Side-chain replacements in a nanobody against an antibiotic biosynthesis monooxygenase

The starting design was a nanobody (VHH) that could not be placed with confidence on its target, an antibiotic biosynthesis monooxygenase from Actinomycetota, possibly represented here by a single domain. All structures and binding changes described here are computational predictions, not experimental observations.

Target sequence: MIVVTEHRAGDDFLAPATQLLEVLAAAEGFISGQVGRSPDEPDIWIVSTRWRDVGSMRRGFGSFDAKVAAAPVMLSASDRVSAYEVLVQATPGELVDRSSDRA

Starting nanobody sequence: QVQLQESGGGLVQPGGSLRLSCAASGDIDDIYFMGWYRQSPGKQRELVATIIGDSFTIHVYSVKGRFTISRENAKNAWYLQMNSLKPEDTGVYYCHAFLLSFSKSWGQGTQVTVSS

Predicted starting complex, target first:
């Protein structure tokens, strides 16, 4: 499960986005996360997280501490679709077909 | 799925008050947080206030101290109390639910006009 949100914000976005990742990184089933900024449009940011499954993602974001950390970040999220199933995953020298599943 | 219905907008003089209401129905246990947004003429929709759980609130600086978001637990209803209204508060106000599925639900909007 992948969650990617897009944001238009100034440089003060990085601190709350980092705080959100710190809280989420403690959750069971969290795999990885990133905060990125477009080098060509530096007011455009993404927050990306990867989760073992839908259940772990919902429990991770669903804690009170996660909701408090997420609010200043997710309120500026665009209206684009943010949650994605992982269907194909590649690592160096490996390509894995991952069927859709539900927790 | 969550359905949202706003009410309580209208025309008011500067310094006046309005109370907006948002009634939610459907899968309300899926609501991650609720908020109020507004859209002024010629501008993008912007956050006004959000509430997490029953009582943790965030208000944007321009409305802090004048507006209060609140929740009525028994009615699945959220409110925006707007006091000391200014002409710059004029716009369409939208109730917004951010769901645990990362989808968003919006009401149709209610017009607030602050004019002498």
């Amino acid at each position: 499960m992948i969650v990617v949100t897009e944001h238009r914000a100034g440089d003060d976005f990085l601190a709350p986005a980092t705080q959100l990742l710190e809280v989420l990184a403690a959750a069971e089933g969290f795999i990885s996360g990133q905060v990125g900024r477009s080098p060509d449009e530096p007011d455009i940011w993404i927050v990306s997280t990867r989760w073992r499954d839908v259940g772990s993602m919902r429990r991770g974001f669903g804690s009170f501490d996660a909701k408090v950390a997420a609010a200043p970040v997710m309120l500026s999220a665009s209206d684009r679709v943010s949650a994605y199933e992982v269907l194909v995953q590649a690592t160096p020298g490996e390509l894995v077909d991952r069927s859709s599943d539900r927790a | 799925q969550v359905q949202l219905q706003e009410s309580g907008g209208g025309l008011v003089q500067p310094g006046g008050s309005l109370r907006l209401s948002c009634a939610a129905s459907g899968d309300i246990d899926d609501i991650y947080f609720m908020g109020w947004y507004r859209q002024s003429p010629g501008k993008q929709r912007e956050l006004v206030a959000t509430i997490i759980g029953d009582s943790f609130t965030i208000h944007v600086y321009s409305v802090k101290g004048r507006f209060t978001i609140s929740r009525e637990n028994a009615k699945n209803a959220w409110y925006l109390q707007m006091n000391s209204l200014k002409p710059e508060d004029t716009g369409v106000y939208y109730c917004h639910a951010f769901l645990l599925s990362f989808s968003k639900s919006w009401g149709q909007g209610t017009q607030v006009t602050v004019s002498s």

Residues are numbered sequentially along each chain, not by an antibody scheme. Replacements were always in the nanobody, and each design was compared with its parent, the best design up to that point.

Design 1. Y32R and F33Y in CDR1 were combined with F98W in CDR3. The original aromatic residues had no assignable contacts, since the parent's position was uncertain. The set was predicted to weaken binding. The variant also lacked a reliable pose, leaving the loss unexplained.

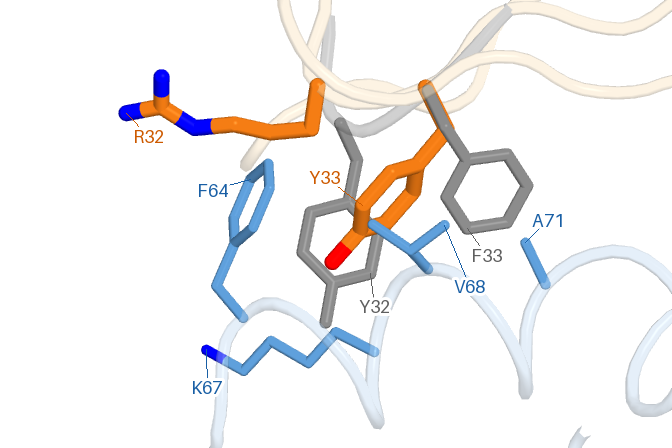
Y32R and F33Y near target F64, K67, V68 and A71, with the parent overlaid on the new pose; old side chains are gray, new ones orange and target residues blue. The close-ups each come from a single predicted structure, whose polar contacts are dashed; the text follows the consensus of the predictions, so the two can differ.

Design 2. Y32W and F33V changed the same CDR1 pair, whose partners were unknown, while K104N removed a positive charge from CDR3. Predicted binding weakened. No dependable placement emerged, and the effects of the replacements could not be separated.

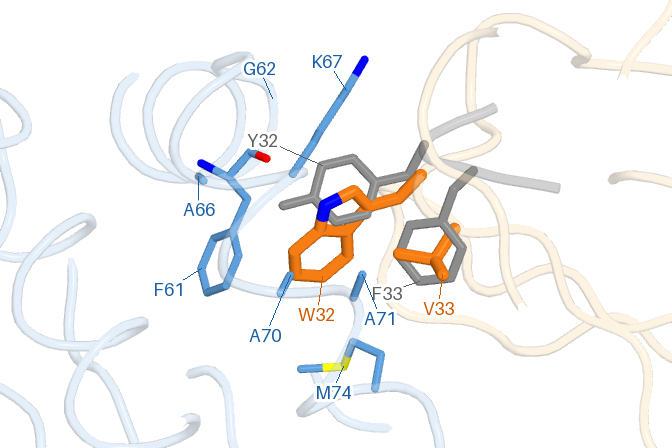
Y32W and F33V with target F61, K67, A70, A71 and M74.

Design 3. Y32P in CDR1, T50N in CDR2, and F98Y and F102L in CDR3 again replaced residues with no defined contacts. This combination was also predicted to weaken binding. Its orientation remained unresolved and offered no structural explanation.

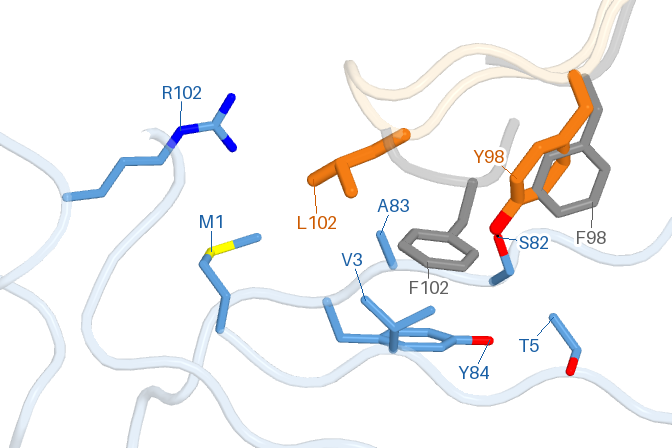
F102L and F98Y near target V3, T5, S82 and A83, with the parent overlaid on the new pose.

Design 4. D30S in CDR1, F56H in CDR2 and K104H in CDR3 replaced an acidic, an aromatic and a basic residue of the still unplaced nanobody. Together they were predicted to strengthen binding, and this design became the parent. A defined pose appeared, with H56 against the target's helical residues F64 and V68. H104 lay against target loop residue D79 and hydrogen-bonded to the backbone of A77, while S30 had no persistent partner. The histidines may have anchored separate parts of the site, although no replacement was tested alone.

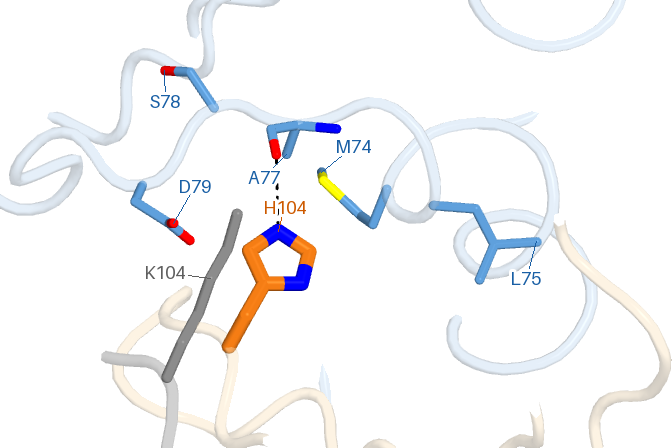
K104H with target M74, L75, A77 and D79.

Design 5. F98L exchanged a CDR3 ring that rested on target M74 and A77 for a branched aliphatic side chain. Predicted binding was essentially unchanged, and the parent was kept. L98 touched target M74 and L75, while neighboring contacts shifted: nanobody F33, for example, left target M74 for K67 and A70. Position 98 apparently needed no ring to cover this nonpolar patch.

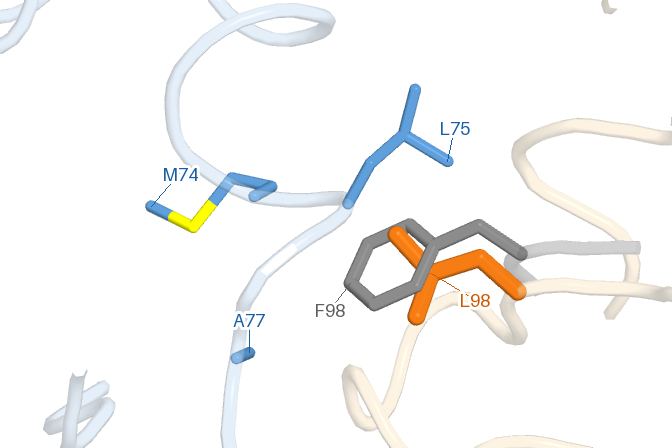
F98L with target M74, L75 and A77.

Design 6. Y32M replaced a CDR1 tyrosine that contacted target F61, K67 and A70 and hydrogen-bonded to the F61 backbone. The replacement was predicted to strengthen binding greatly and was carried forward. M32 retained contact with target F61 and K67, without the hydrogen bond. Nanobody I52 now reached target F64, and L100 reached R58 and F61, although H104 lost its packing against D79. The slimmer, flexible methionine probably let neighboring loops settle against the helical surface, outweighing the lost bond.

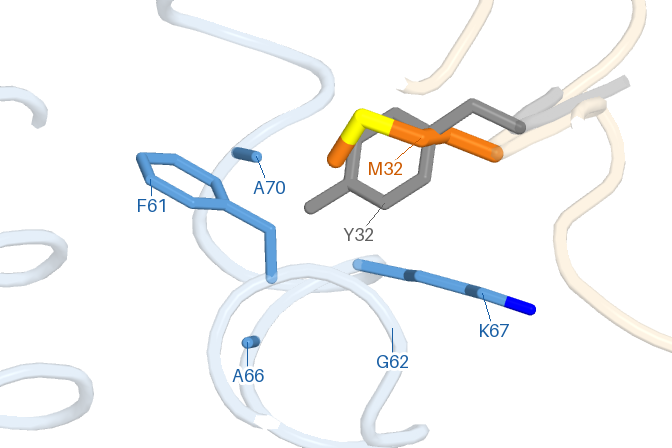
Y32M with target F61, G62, K67 and A70.

Design 7. F98Y, L100I and F102L all fell in CDR3. F98 had touched target M74 and A77, and L100 had touched R58 and F61. F102 had occupied a largely nonpolar pocket formed by target strand residues V3 and T5, helical residues M57, F61 and M74, and loop residue S82. A large weakening of binding was predicted. I100 kept the same partners, but Y98 lost target A77, and L102 lost T5 and M74 while forming a backbone hydrogen bond to S82. Poorer filling of the pocket may have contributed, as may weakened CDR2 packing against target F64 and V68.

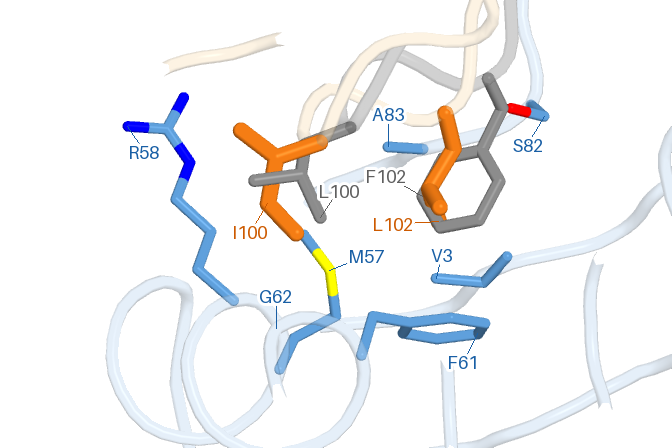
F102L and L100I with target V3, M57, R58, F61 and S82.

Design 8. T50S and I52R in CDR2 accompanied F98G in CDR3. T50 had only grazed target A71 and L75, I52 had nestled among F64, K67, V68 and A71, and F98 had covered M74 and A77. The combination was predicted to weaken binding severely, and the pose became uncertain. Placing a charge on a mostly nonpolar patch beside target K67, and deleting the side chain at 98, were both plausible causes.

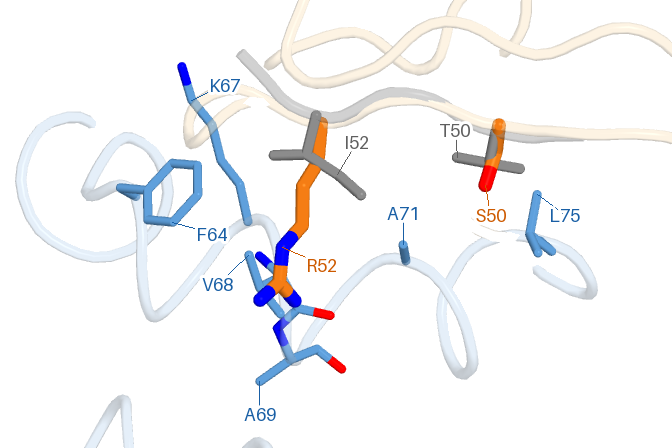
I52R and T50S overlaid on the parent's pose, near target F64, K67, V68, A71 and L75.

Design 9. F102L was tested alone, replacing the ring held among target V3, T5, M57, F61, M74 and S82. It was predicted to weaken binding. Leucine still met target V3, T5 and F61 and made a backbone hydrogen bond to S82, but no longer reached M57 or M74. Nanobody F98 also lost target A77. Hydrophobicity alone seemed insufficient, with the pocket favoring the broader phenyl ring.

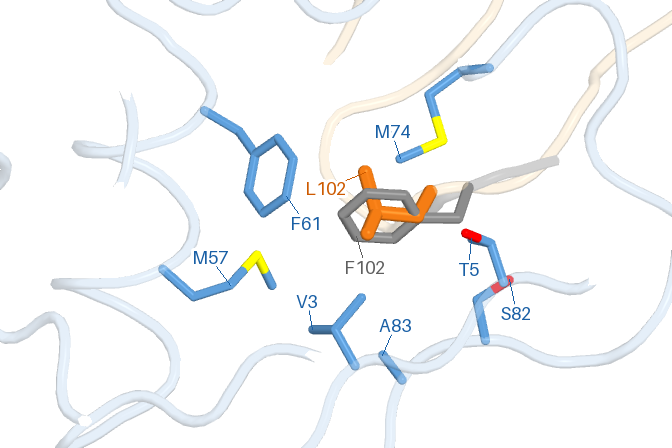
F102L with target V3, T5, M57, F61, M74 and S82.

Design 10. I52V removed one carbon from the CDR2 residue lying against target F64, K67, V68 and A71. Stronger binding was predicted, making this design the parent. V52 gave up target A71 and kept the other partners. The smaller branched side chain may have fitted the helix with less crowding, though the contacts alone did not explain the gain.

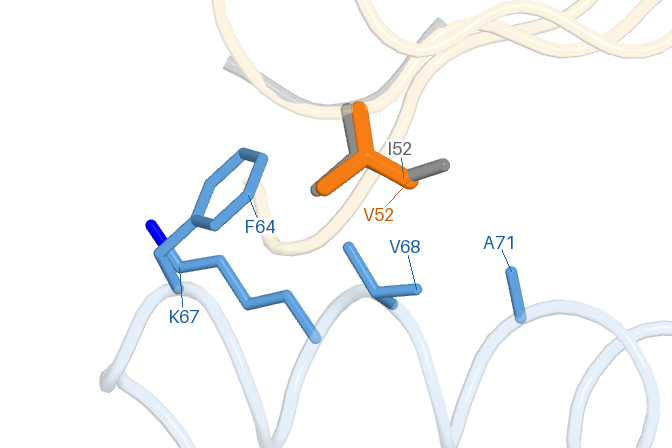
I52V with target F64, K67, V68 and A71.

Design 11. I58N in CDR2 was combined with F98Y and S101A in CDR3. Of the old residues, only F98 had steady contacts, with target M74 and A77. These replacements left predicted binding about the same and were not adopted. Y98 kept both partners, while N58 and A101 remained uninvolved. Added contacts from nanobody T50 to target L75, and from F102 to target A83, brought no evident net benefit.

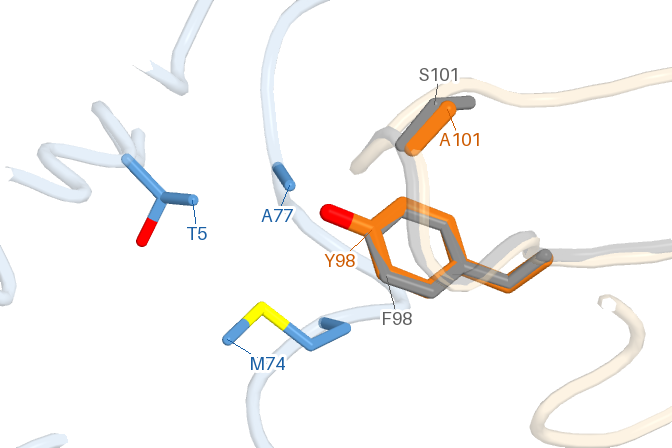
F98Y and S101A with target T5, M74 and A77.

Design 12. F102R substituted a charged side chain for the ring in the pocket lined by target V3, T5, M57, F61, M74 and S82. The model predicted weaker binding. R102 lay outside the pocket, just brushing target D79. Nanobody L100 left target R58 for V3 and M57 and formed a backbone hydrogen bond to S82. Arginine was probably too costly to bury, and the shifted leucine seemed to compensate only partly.

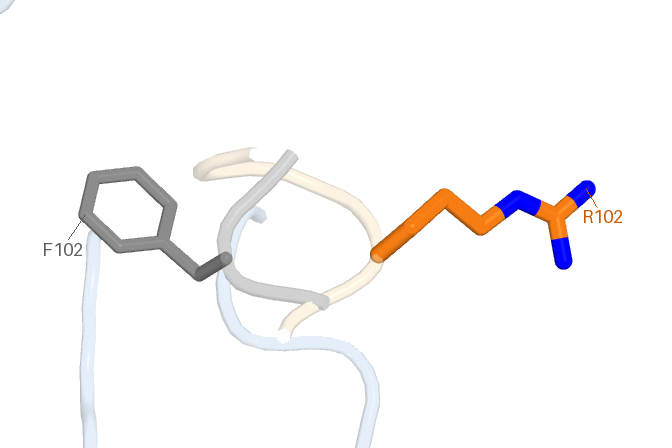
F102R with the parent overlaid on the new pose, and no target residue near enough to be drawn.

Design 13. F98Y alone added a hydroxyl to the ring contacting target M74 and A77. It had no appreciable effect on predicted binding, so the parent stood. Y98 preserved those contacts, and nanobody F102 again picked up target A83. The hydroxyl appeared to be tolerated without finding a hydrogen-bonding partner on the target.

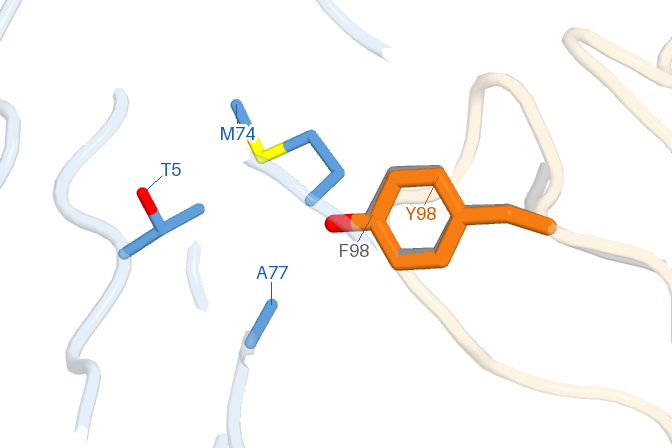
F98Y with target T5, M74 and A77.

Design 14. I31T, V52E and H104N spanned the three CDRs. I31 had lightly touched target K67, V52 had sat against F64, K67 and V68, and H104 had hydrogen-bonded to the A77 backbone. Binding was predicted to weaken sharply, and no reliable pose remained. Glutamate probably suited the nonpolar patch poorly despite the nearby lysine, but loss of the histidine could also have mattered.

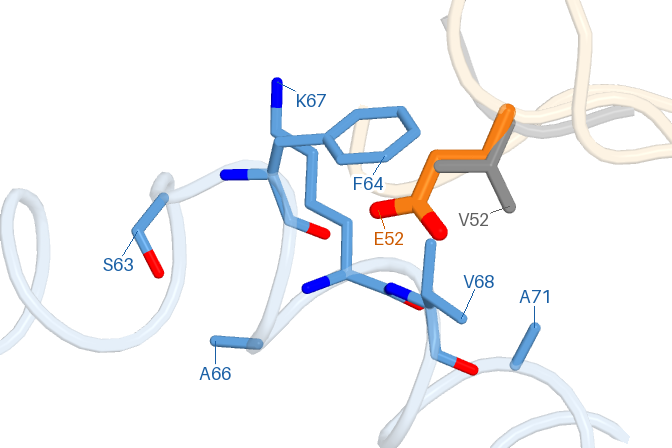
V52E overlaid on the parent's pose, near target F64, K67, V68 and A71.

Design 15. D27S in CDR1 and V52N in CDR2 were joined by F98V and F102N in CDR3. D27 had no lasting contact, whereas V52 met target F64, K67 and V68, F98 met M74 and A77, and F102 filled the pocket beside V3 and F61. The set was predicted to weaken binding greatly. The nanobody could no longer be positioned with confidence, plausibly because polar amides had replaced hydrophobic anchors at both 52 and 102.

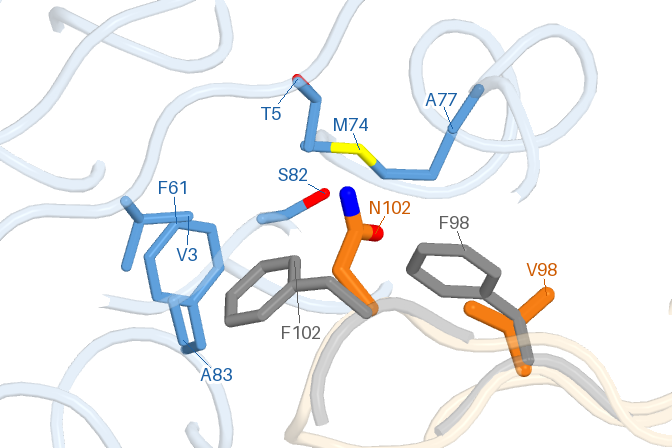
F102N and F98V overlaid on the parent's pose, near target V3, T5, F61, M74 and A77.

Design 16. F33M in CDR1 was combined with L100N and F102L in CDR3. F33 had covered target A71, M74 and L75, L100 had leaned on R58 and F61, and F102 had held the adjacent pocket. Much weaker binding was predicted, again without a settled pose. The loss exceeded that predicted for F102L alone in design 9, suggesting that the ring at 33, the nonpolar side chain at 100, or both also supported the interface.

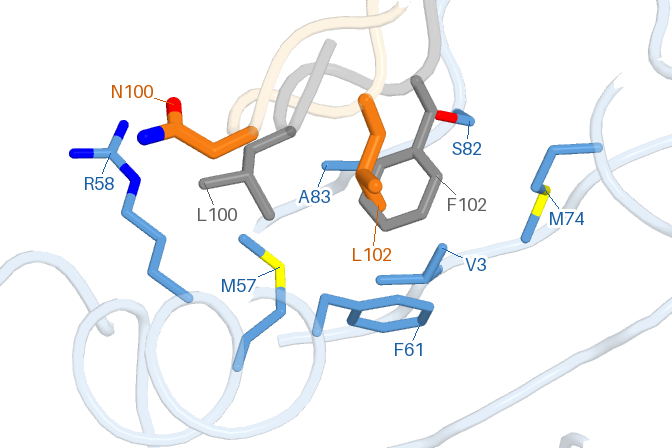
F102L and L100N with target V3, M57, R58, F61 and M74.

Design 17. M34A in CDR1 accompanied F98Y, S101A and S103R in CDR3. F98 had touched target M74 and A77, while the other residues had no stable partners on the target. The combination was predicted to strengthen binding and became the parent. R103 lay along target D79 and R80 and formed a salt bridge with D79. Nanobody H104 gained packing and a backbone hydrogen bond with D79, and F102 reached target A83. Y98 kept its partners, and neither alanine engaged the target. Since F98Y and S101A had brought no gain in design 11, the charge pair was the likeliest explanation, although S103R was not isolated from M34A.

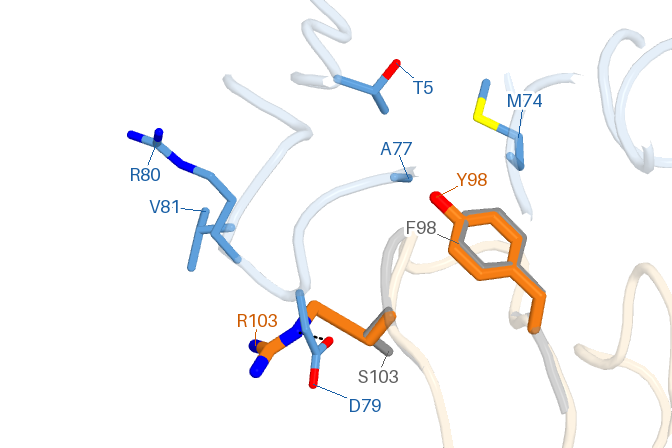
F98Y and S103R with target M74, A77, D79 and R80.

Design 18. H56Y and I58N in CDR2 were combined with F102R in CDR3. H56 had contacted target V68, I58 had skimmed A71, and F102 had sat among V3, T5, M57, F61, S82 and A83. The replacements were predicted to weaken binding substantially. Y56 touched target F64 and V68, and N58 had no steady partner. R102 made only glancing contact with target R80 and S82, and nanobody R103 lost its salt bridge to D79. Removing the ring from the pocket probably disturbed the adjoining polar contacts as well, though the CDR2 changes may have contributed.

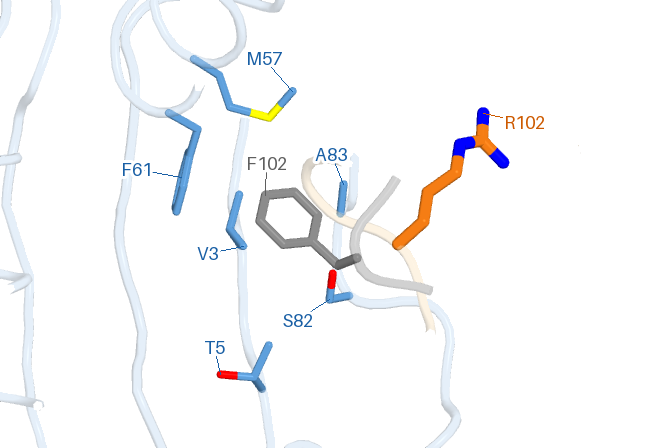
F102R with target V3, T5, M57, F61, S82 and A83.

Design 19. V52W put a bulky indole in place of the valine lying against target F64, K67 and V68. This single replacement was predicted to weaken binding greatly. W52 lost target F64 and K67, lying instead against V68, A71 and P72 and hydrogen-bonding to the V68 backbone. Nanobody R103 also lost packing against target D79. Despite new contacts nearby, tryptophan appeared too large for the valine's site and probably shifted the interface.

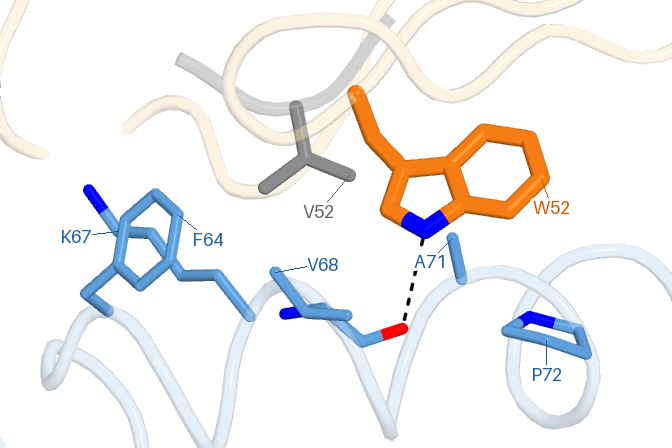
V52W with target F64, K67, V68, A71 and P72.

Design 17 was the best overall. It carried D30S, Y32M, M34A, I52V, F56H, F98Y, S101A, S103R and K104H, had a confidently modelled interface, and was predicted to bind far more strongly than the starting nanobody.

Final nanobody sequence: QVQLQESGGGLVQPGGSLRLSCAASGDIDSIMFAGWYRQSPGKQRELVATIVGDSHTIHVYSVKGRFTISRENAKNAWYLQMNSLKPEDTGVYYCHAYLLAFRHSWGQGTQVTVSS

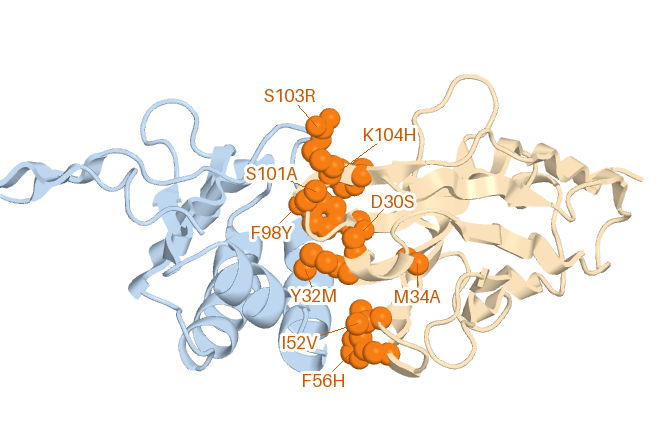
The final complex, with the target pale blue, the nanobody pale orange and side chains that differ from the start as orange spheres.

For this target, the predictions favored a hydrophobic interface with a polar edge. Its center was nanobody F102, in the pocket formed by target V3, T5, M57, F61, S82 and A83, where phenylalanine outperformed both leucine and arginine. Beside it, L100 and M32 covered target F61, with flexible methionine strongly preferred to tyrosine at 32. Position 52 favored a small, branched, nonpolar residue against target F64, K67 and V68, with H56 alongside on V68.

Nanobody F33 covered target A71, M74 and L75, and framework L47 also met L75. Position 98, against target M74, was more permissive, accepting phenylalanine, tyrosine or leucine. At the edge, the favored design used R103 to pair with target D79 and H104 to hydrogen-bond with A77 and D79, although neither was tested alone. The predictions argued against shrinking or charging the side chain at 102 and against bulk at 52. They also disfavored polar or charged residues at 52 and asparagine at 100, though only in combination with other replacements.